# Substitutions in a minibinder against an Asp23/Gls24 family protein

The target was an Asp23/Gls24 family envelope stress response protein from Nocardioidaceae, possibly a single domain of it.

Target sequence: MTEDQERRAADAAMLPIVASLGPAGVLGAHWLPDRAGTPVVWIRTATEAGRVAVESYAWVRPQVQVILARLGLPPDKVLALRLEVTSAEAEDRLFEE

Starting binder sequence: MKESLVDLLKSRAAGFVRRDPSPEEIEEFIDELTDVFEYLVENYDWTPEELEELESVYGRLESALRRRLRRQRRRERRRR

This is the structural model for those sequences.
């Protein structure tokens, strides 16, 4: 799989990830490798309370990994996955300072 | 879809500042934010309108982080 194909697969996976996590309060998800090339999925909730809740759910990471694997991402990148959670509330507060 | 990529910049910055970073970490993160911005510009197709929005959000984030950096530096000077 080329890097472009991998990026497209990861981008496509964000829709089913959001759909799967919608009942938990997730509004969006994004894929971006860090500087070391480690895959990172950023999960976005509406509120800080929602962020804390999502971070407390042990099932979220495996759920994201299953979806990424189904979309054909390489197993080593799926296993190395890092999750980050943020909220729209925290994003908006950043600009108020 | 491009709107979600603009949200990525905001998400990275919000997650970063939640950790109460040091001035040195803030300087390093501003550089990282620039790398993310350049990655997005180079790896996705943008209309001029979409690119203007991405640039605007990037600039606002950098300004907010530099304001935080100045506050952190002021606090450190008072402790010394």
């Amino acid at each position: 799989m080329t890097e472009d194909q991998e990026r497209r697969a990861a981008d496509a996976a964000m829709l089913p990830i959001v759909a799967s996590l919608g009942p938990a309060g997730v509004l969006g998800a994004h894929w971006l490798p860090d500087r070391a090339g480690t895959p990172v999925v950023w999960i976005r909730t509406a509120t800080e309370a929602g962020r804390v809740a999502v971070e407390s759910y042990a099932w979220v990471r495996p759920q994201v990994q299953v979806i990424l694997a189904r979309l054909g991402l390489p197993p080593d990148k799926v296993l190395a996955l890092r999750l980050e959670v943020t909220s729209a509330e925290a994003e908006d507060r950043l600009f108020e300072e | 879809m491009k709107e979600s990529l603009v949200d990525l910049l905001k998400s990275r910055a919000a997650g970063f500042v939640r950790r109460d970073p040091s001035p040195e970490e803030i300087e390093e993160f501003i550089d990282e934010l620039t790398d993310v911005f350049e990655y997005l510009v180079e790896n996705y197709d943008w209309t001029p309108e979409e690119l203007e929005e991405l640039e605007s959000v990037y600039g606002r984030l950098e300004s907010a982080l530099r304001r935080r950096l100045r506050r952190q530096r002021r606090r450190e000077r008072r402790r010394r």

All structures and changes in binding were computed predictions, not laboratory measurements.

## Trial 1: S11G/N43F

In the binder, S11 on helix 1 hydrogen-bonded to target E91, and N43 on helix 2 made a backbone hydrogen bond with target R7. Predicted binding was essentially unaffected by S11G/N43F, so the starting design remained the parent sequence. Both bonds disappeared, but F43 lay against target R7, perhaps compensating.

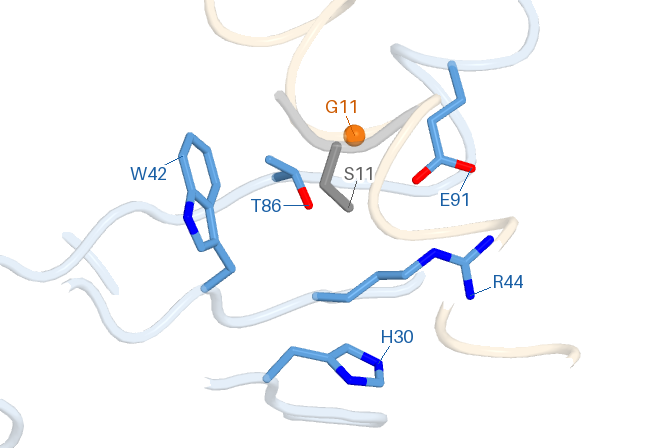
S11G near target R44, T86 and E91, with the old side chain gray, the new one orange and target residues blue. Only one of the repeated predictions is pictured each time, with dashes for its possible hydrogen bonds; only those that persist from model to model count as bonds in the text.

## Trial 2: S4N/D7F/Y39F

Binder S4 made a backbone hydrogen bond with target H30, binder D7 formed a salt bridge with target R44, and binder Y39 rested on target L32. The change hurt predicted binding and was dropped. The binder could not be placed reliably, leaving the cause open.

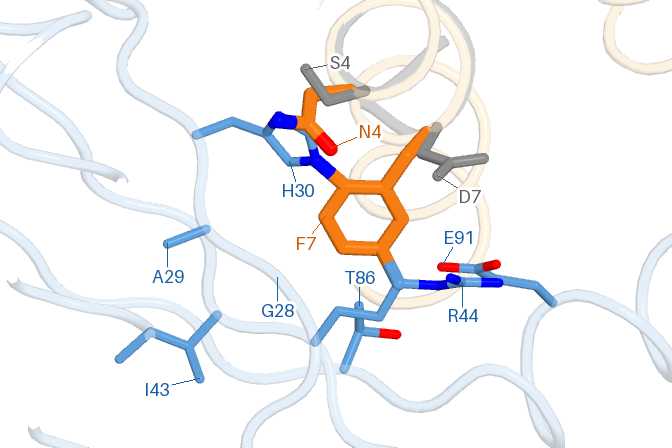
D7F and S4N near target H30, R44 and E91.

## Trial 3: R18Y/A64E/R68M

Binder R18, in the loop after helix 1, paired with target E55 and bonded to the V85 backbone, though close to the like-charged R51. On helix 3, A64 grazed target L94 and R68 paired with target E97. These substitutions were expected to weaken the complex and were discarded. No dependable arrangement emerged; losing the arginines' charge pairing may have contributed.

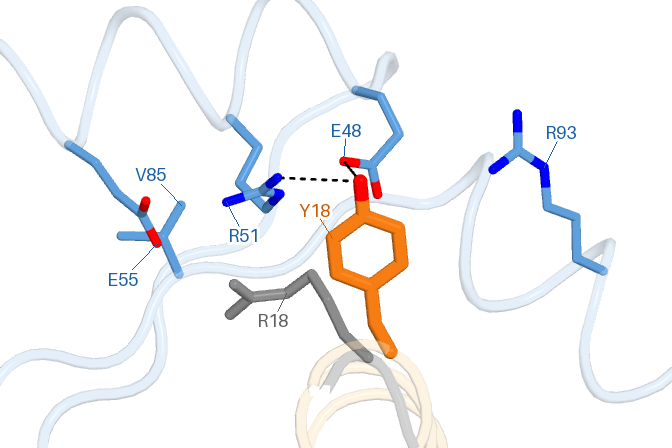
R18Y near target R51, E55 and V85.

## Trial 4: L8F/R60S

Binder L8 nestled among H30, L32 and W42 on the target's strands, while binder R60 leaned on target F95. Modelled binding was about the same with L8F/R60S, and the parent sequence stood. F8 left target L32 and reached toward G28, A29, I43 and R44, while S60 still met F95. The patch apparently accommodated a larger hydrophobic group without clear benefit.

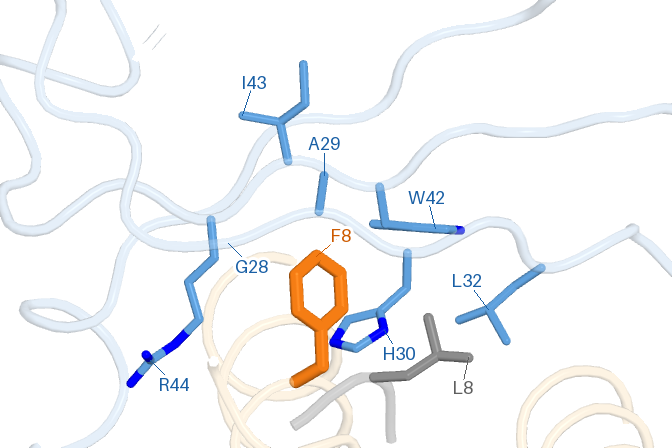
L8F among target H30, L32, W42 and R44.

## Trial 5: D7N/V17P/R67M

Binder D7 paired with target R44 but also sat near the negative E91. Binder V17 touched target L94, and R67 brushed target F95 and E97. The change helped predicted binding and became the parent sequence. N7 stayed against target R44, P17 and M67 made no lasting contact, and binder S11 gained a hydrogen bond to target T86. Relieving repulsion from E91 may have outweighed the lost salt bridge, although D7N was not tested alone.

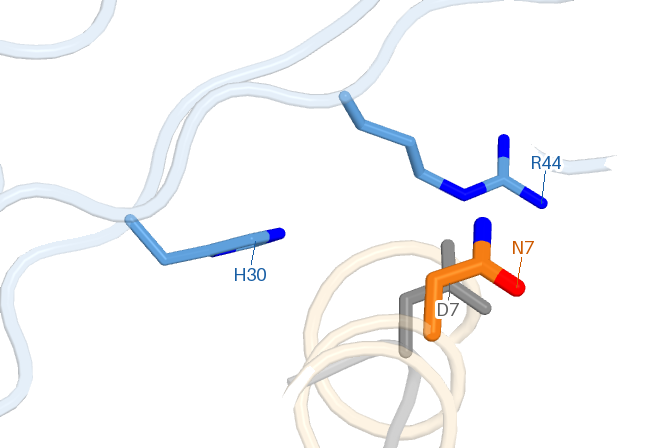
D7N beside target H30 and R44.

## Trial 6: R12M

Binder R12, on helix 1, lay across target L32 and W42. R12M was expected to weaken the complex greatly and was rejected. The modelled placement became uncertain. Arginine can lay its flat, charged end against a tryptophan ring, an interaction methionine may have been unable to replace.

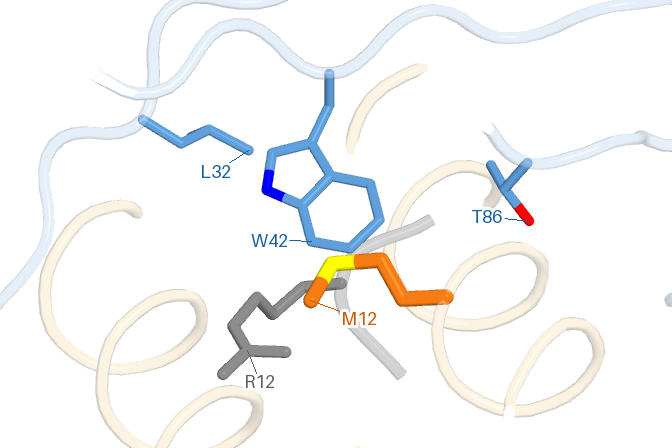
R12M near target L32, W42 and T86.

## Trial 7: N7V

Binder N7 rested against target R44. Predicted binding was diminished by N7V, so asparagine stayed. Valine still touched R44, but binder S11 lost its bond to target T86. A branched, nonpolar side chain probably suited these charged surroundings less well than an amide.

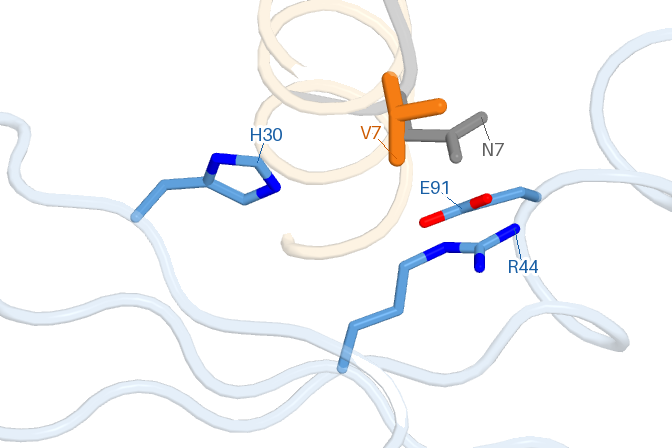
N7V beside target H30, R44 and E91.

## Trial 8: I30L

Binder I30, on helix 2, had no persistent contact with the target. The I30L change hurt modelled binding and was not kept. Leucine made none either, and the contacts did not explain the loss.

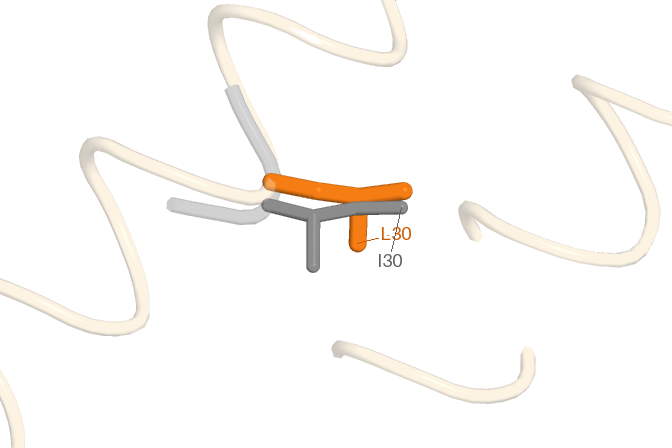
I30L, with no target residue close enough to draw.

## Trial 9: R12M/A14Y

Binder R12 covered target L32 and W42, and binder A14 fitted against target T86 and E91. The pair was expected to weaken the complex severely and was discarded. No reliable placement was found. R12M had done similar damage alone, so the effect of the tyrosine could not be judged.

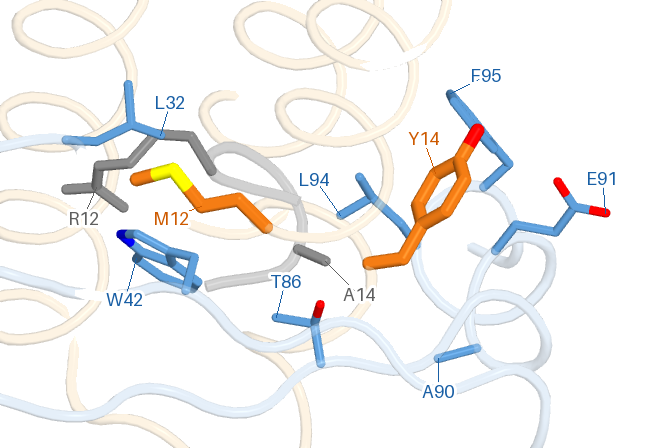
A14Y and R12M near target L32, W42, T86 and E91.

## Trial 10: S4R/L5I/Y39L

Binder S4 bonded to target H30, which binder L5 only skimmed, and binder Y39 lay against target R7 and L32. Predicted binding was sharply diminished, and the parent sequence was retained. Without a trustworthy structure, added bulk at position 4 and loss of the aromatic ring at 39 were both plausible causes.

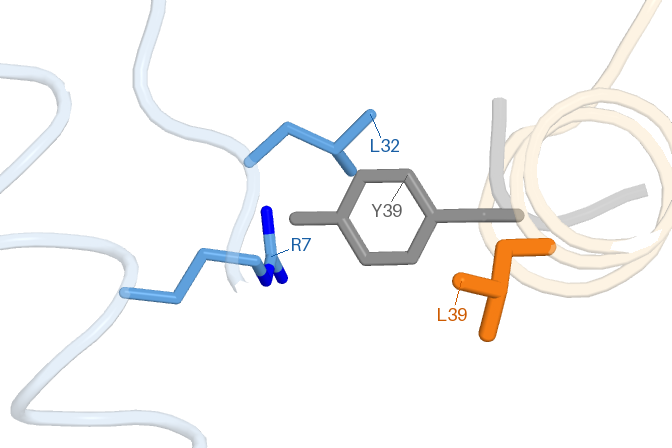
Y39L beside target R7 and L32.

## Trial 11: S4A/A13I/E62R

Binder S4 made its backbone bond with target H30, A13 lightly touched target L94, and E62 on helix 3 had no stable target contact. The change hurt predicted binding badly and was dropped. The binder's position was again uncertain, and no single substitution could be blamed.

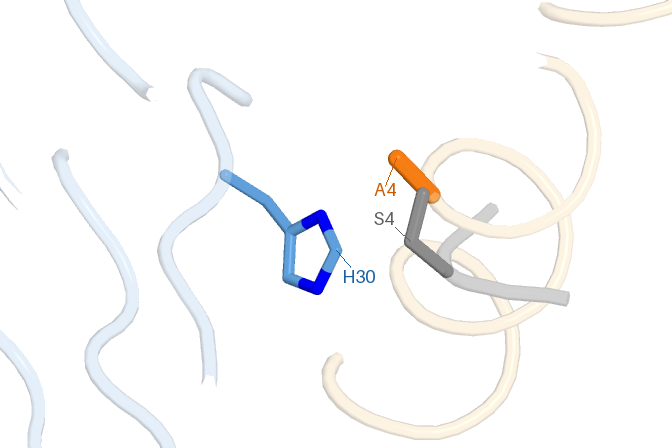
S4A beside target H30.

## Trial 12: E32Q

Binder E32, on helix 2, lay against R35 in a target loop. E32Q was expected to weaken the complex greatly, and glutamate was retained. The model gave no reliable arrangement. Since glutamine has nearly the same shape, the negative charge probably mattered, plausibly by attracting target R35.

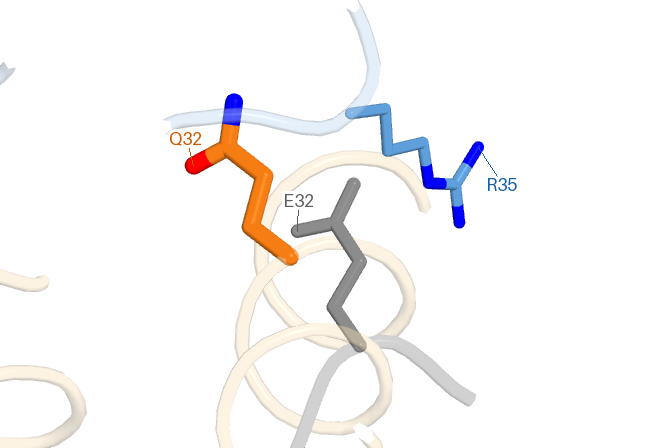
E32Q beside target R35.

## Trial 13: G15A/A64V

Binder G15, late in helix 1, made only glancing contact with target W42 and T86, as did binder A64 with target L94. Predicted binding was enhanced by G15A/A64V, which became the parent sequence. A15 now sat against target W42, while V64 remained peripheral. The added methyl at 15 may have filled a gap and steadied the helix, though its contribution was not isolated.

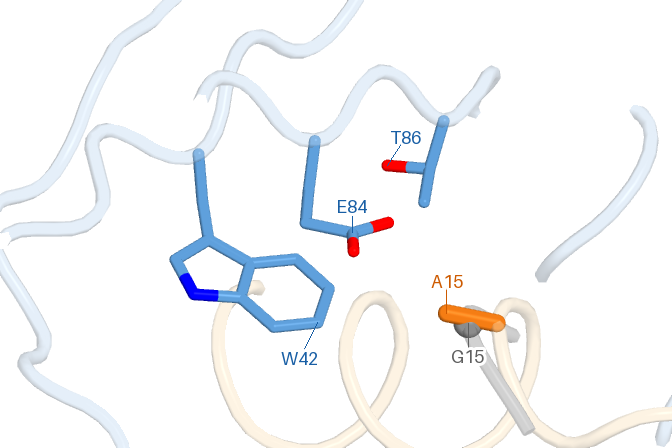
G15A near target W42, E84 and T86.

## Trial 14: L8A/D31E/V64A

Binder L8 contacted target H30, L32 and W42, binder D31 made a backbone hydrogen bond with target R35, and V64 grazed target L94. The change hurt modelled binding and was rejected. A8 reached only H30, E31 lost the bond, and A64 lost contact. Uncovering the target's hydrophobic patch was a likely cost, consistent with the earlier tolerance of phenylalanine at position 8.

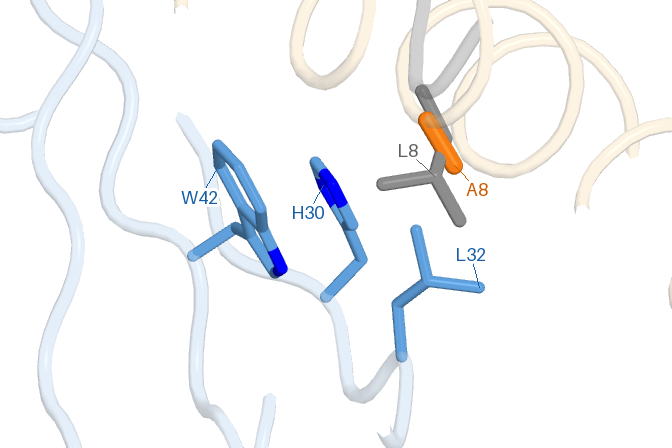
L8A facing target H30, L32 and W42.

## Trial 15: S4N/L5H/R60M

Binder S4 and L5 sat by target H30, the former bonded to it, and binder R60 leaned on target F95. This combination was expected to weaken the complex markedly and was not carried forward. N4 kept the backbone bond and also pressed against H30, H5 made no lasting contact, and M60 still met F95. Such modest differences did not explain so large a loss.

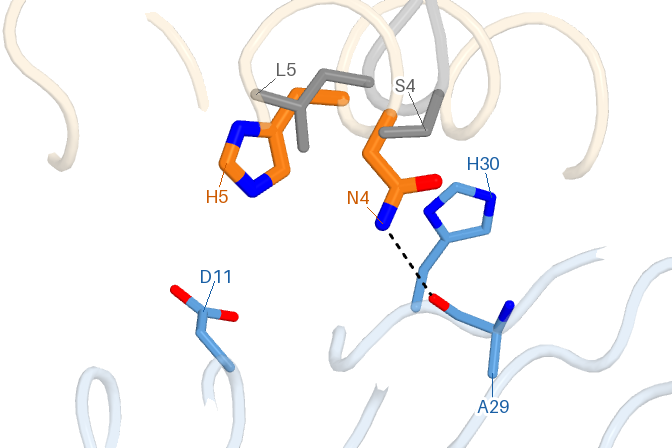
S4N and L5H near target D11, A29 and H30.

## Trial 16: S11M/R60F/R68L

Binder S11 hydrogen-bonded to target T86 and E91, R60 rested on target F95, and R68 brushed target L94. Predicted binding was greatly diminished, so the parent sequence stood. M11 lost those bonds and spread across target H30, W42, I43, R44 and T86. F60 kept its contact and L68 had none, while binder N7 and L61 lost theirs. Since glycine had been tolerated at position 11, crowding seemed likelier than the missing bonds, although the other substitutions may have contributed.

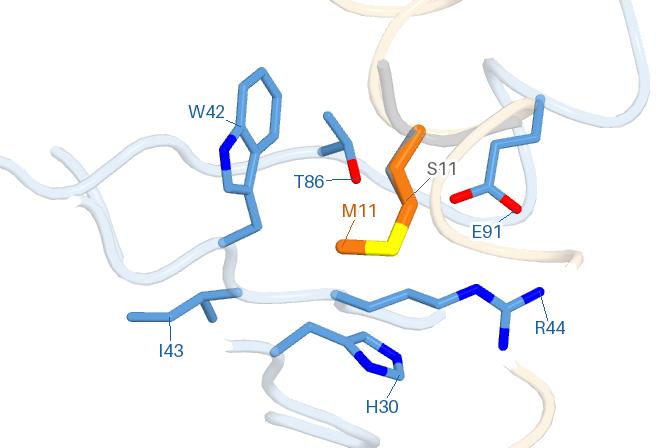
S11M among target H30, W42, R44, T86 and E91.

## Trial 17: E3G

Binder E3, near the start of helix 1, had no lasting target contact. The E3G change helped predicted binding and entered the parent sequence. Glycine made no contact either, so the interface offered no explanation.

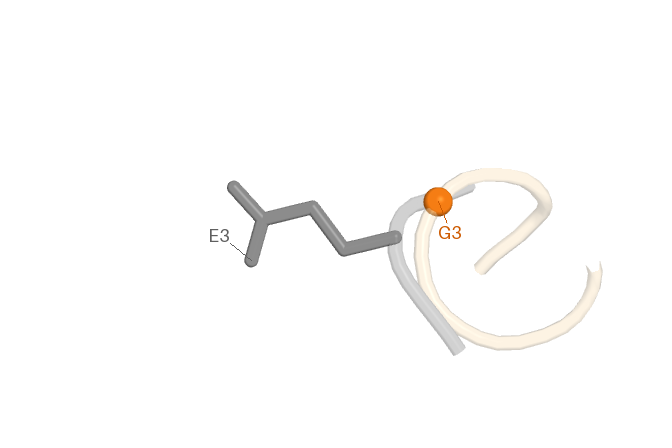
E3G, with no target residue near enough to show.

## Trial 18: R12M

In the updated parent sequence, binder R12 lay against target W42. R12M was again expected to weaken the complex greatly and was rejected. This time methionine could be seen touching W42, while binder N43 slipped off target R7. Simple contact with the tryptophan thus appeared insufficient, pointing to arginine's charge or shape.

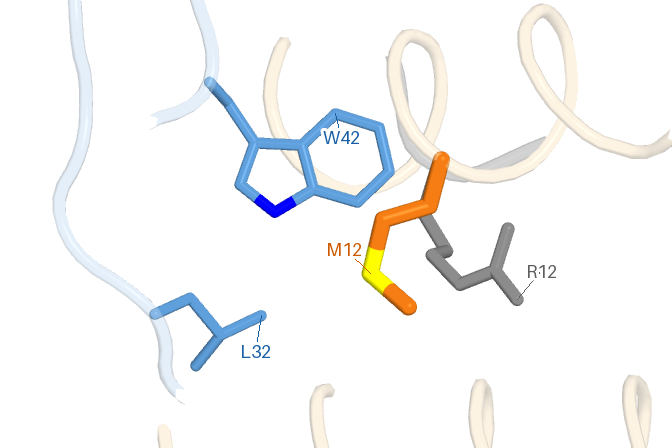
R12M beside target L32 and W42.

## Trial 19: A14S/D35E/R60K

Binder A14 touched target E91, binder D35 formed a salt bridge with target R35, and binder R60 rested on target F95. Modelled binding was enhanced, and all three substitutions were kept. S14 contacted A90, E91 and L94 on the target's helix, while E35 and K60 preserved their predecessors' interactions. A closer fit at position 14 may have helped, but the credit could not be apportioned.

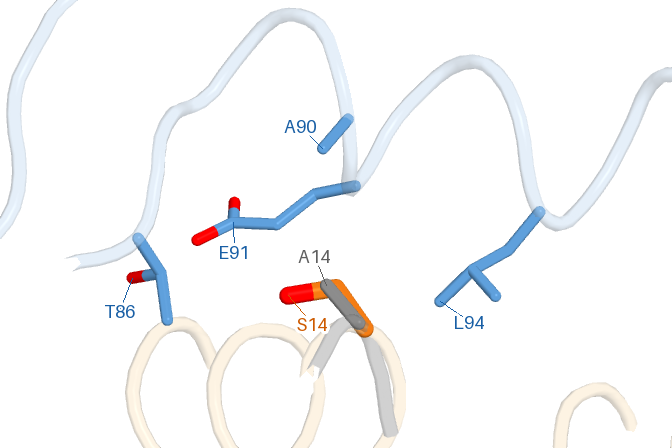
A14S near target T86, A90, E91 and L94.

## What the predictions favored

The best design came from trial 19 and carried E3G/D7N/A14S/G15A/V17P/D35E/R60K/A64V/R67M. Its predicted binding was far better than that of the starting design, and its interface was modelled with confidence.

Final binder sequence: MKGSLVNLLKSRASAFPRRDPSPEEIEEFIDELTEVFEYLVENYDWTPEELEELESVYGKLESVLRMRLRRQRRRERRRR

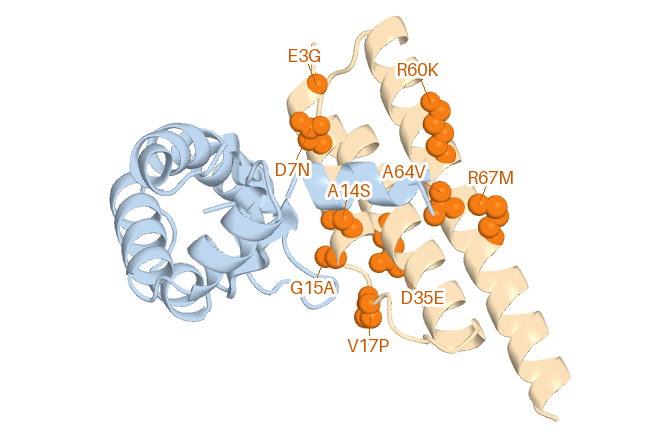
The final complex, with the target pale blue, the binder pale orange and side chains that differ from the start as orange spheres.

Binder helix 1 carried much of the interface. The predictions favored a sizeable hydrophobic residue at position 8 against target H30, L32 and W42, arginine at 12 against W42, and neutral, polar asparagine over valine at 7 beside target R44. Small residues appeared to suit binder positions 11, 14 and 15, close to target T86, E91 and W42. Serine remained at 4, by target H30; every replacement lowered predicted binding, though always alongside other substitutions.

On helix 2, the predictions favored negative charge facing target R35, supplied by binder E28, E32 and E35. Binder V36 and Y39 covered target L32, while N43 and the following Y44 bonded to target R7 and D11, respectively. On helix 3, K60 and L61 met target F95.

The clearest things to avoid were replacing binder R12 with methionine and neutralizing binder E32. Shrinking position 8 or enlarging position 11 also looked unfavorable, on evidence from combined substitutions. Even positions away from the target, such as binder 3 and 30, shifted predicted binding and could not be assumed neutral.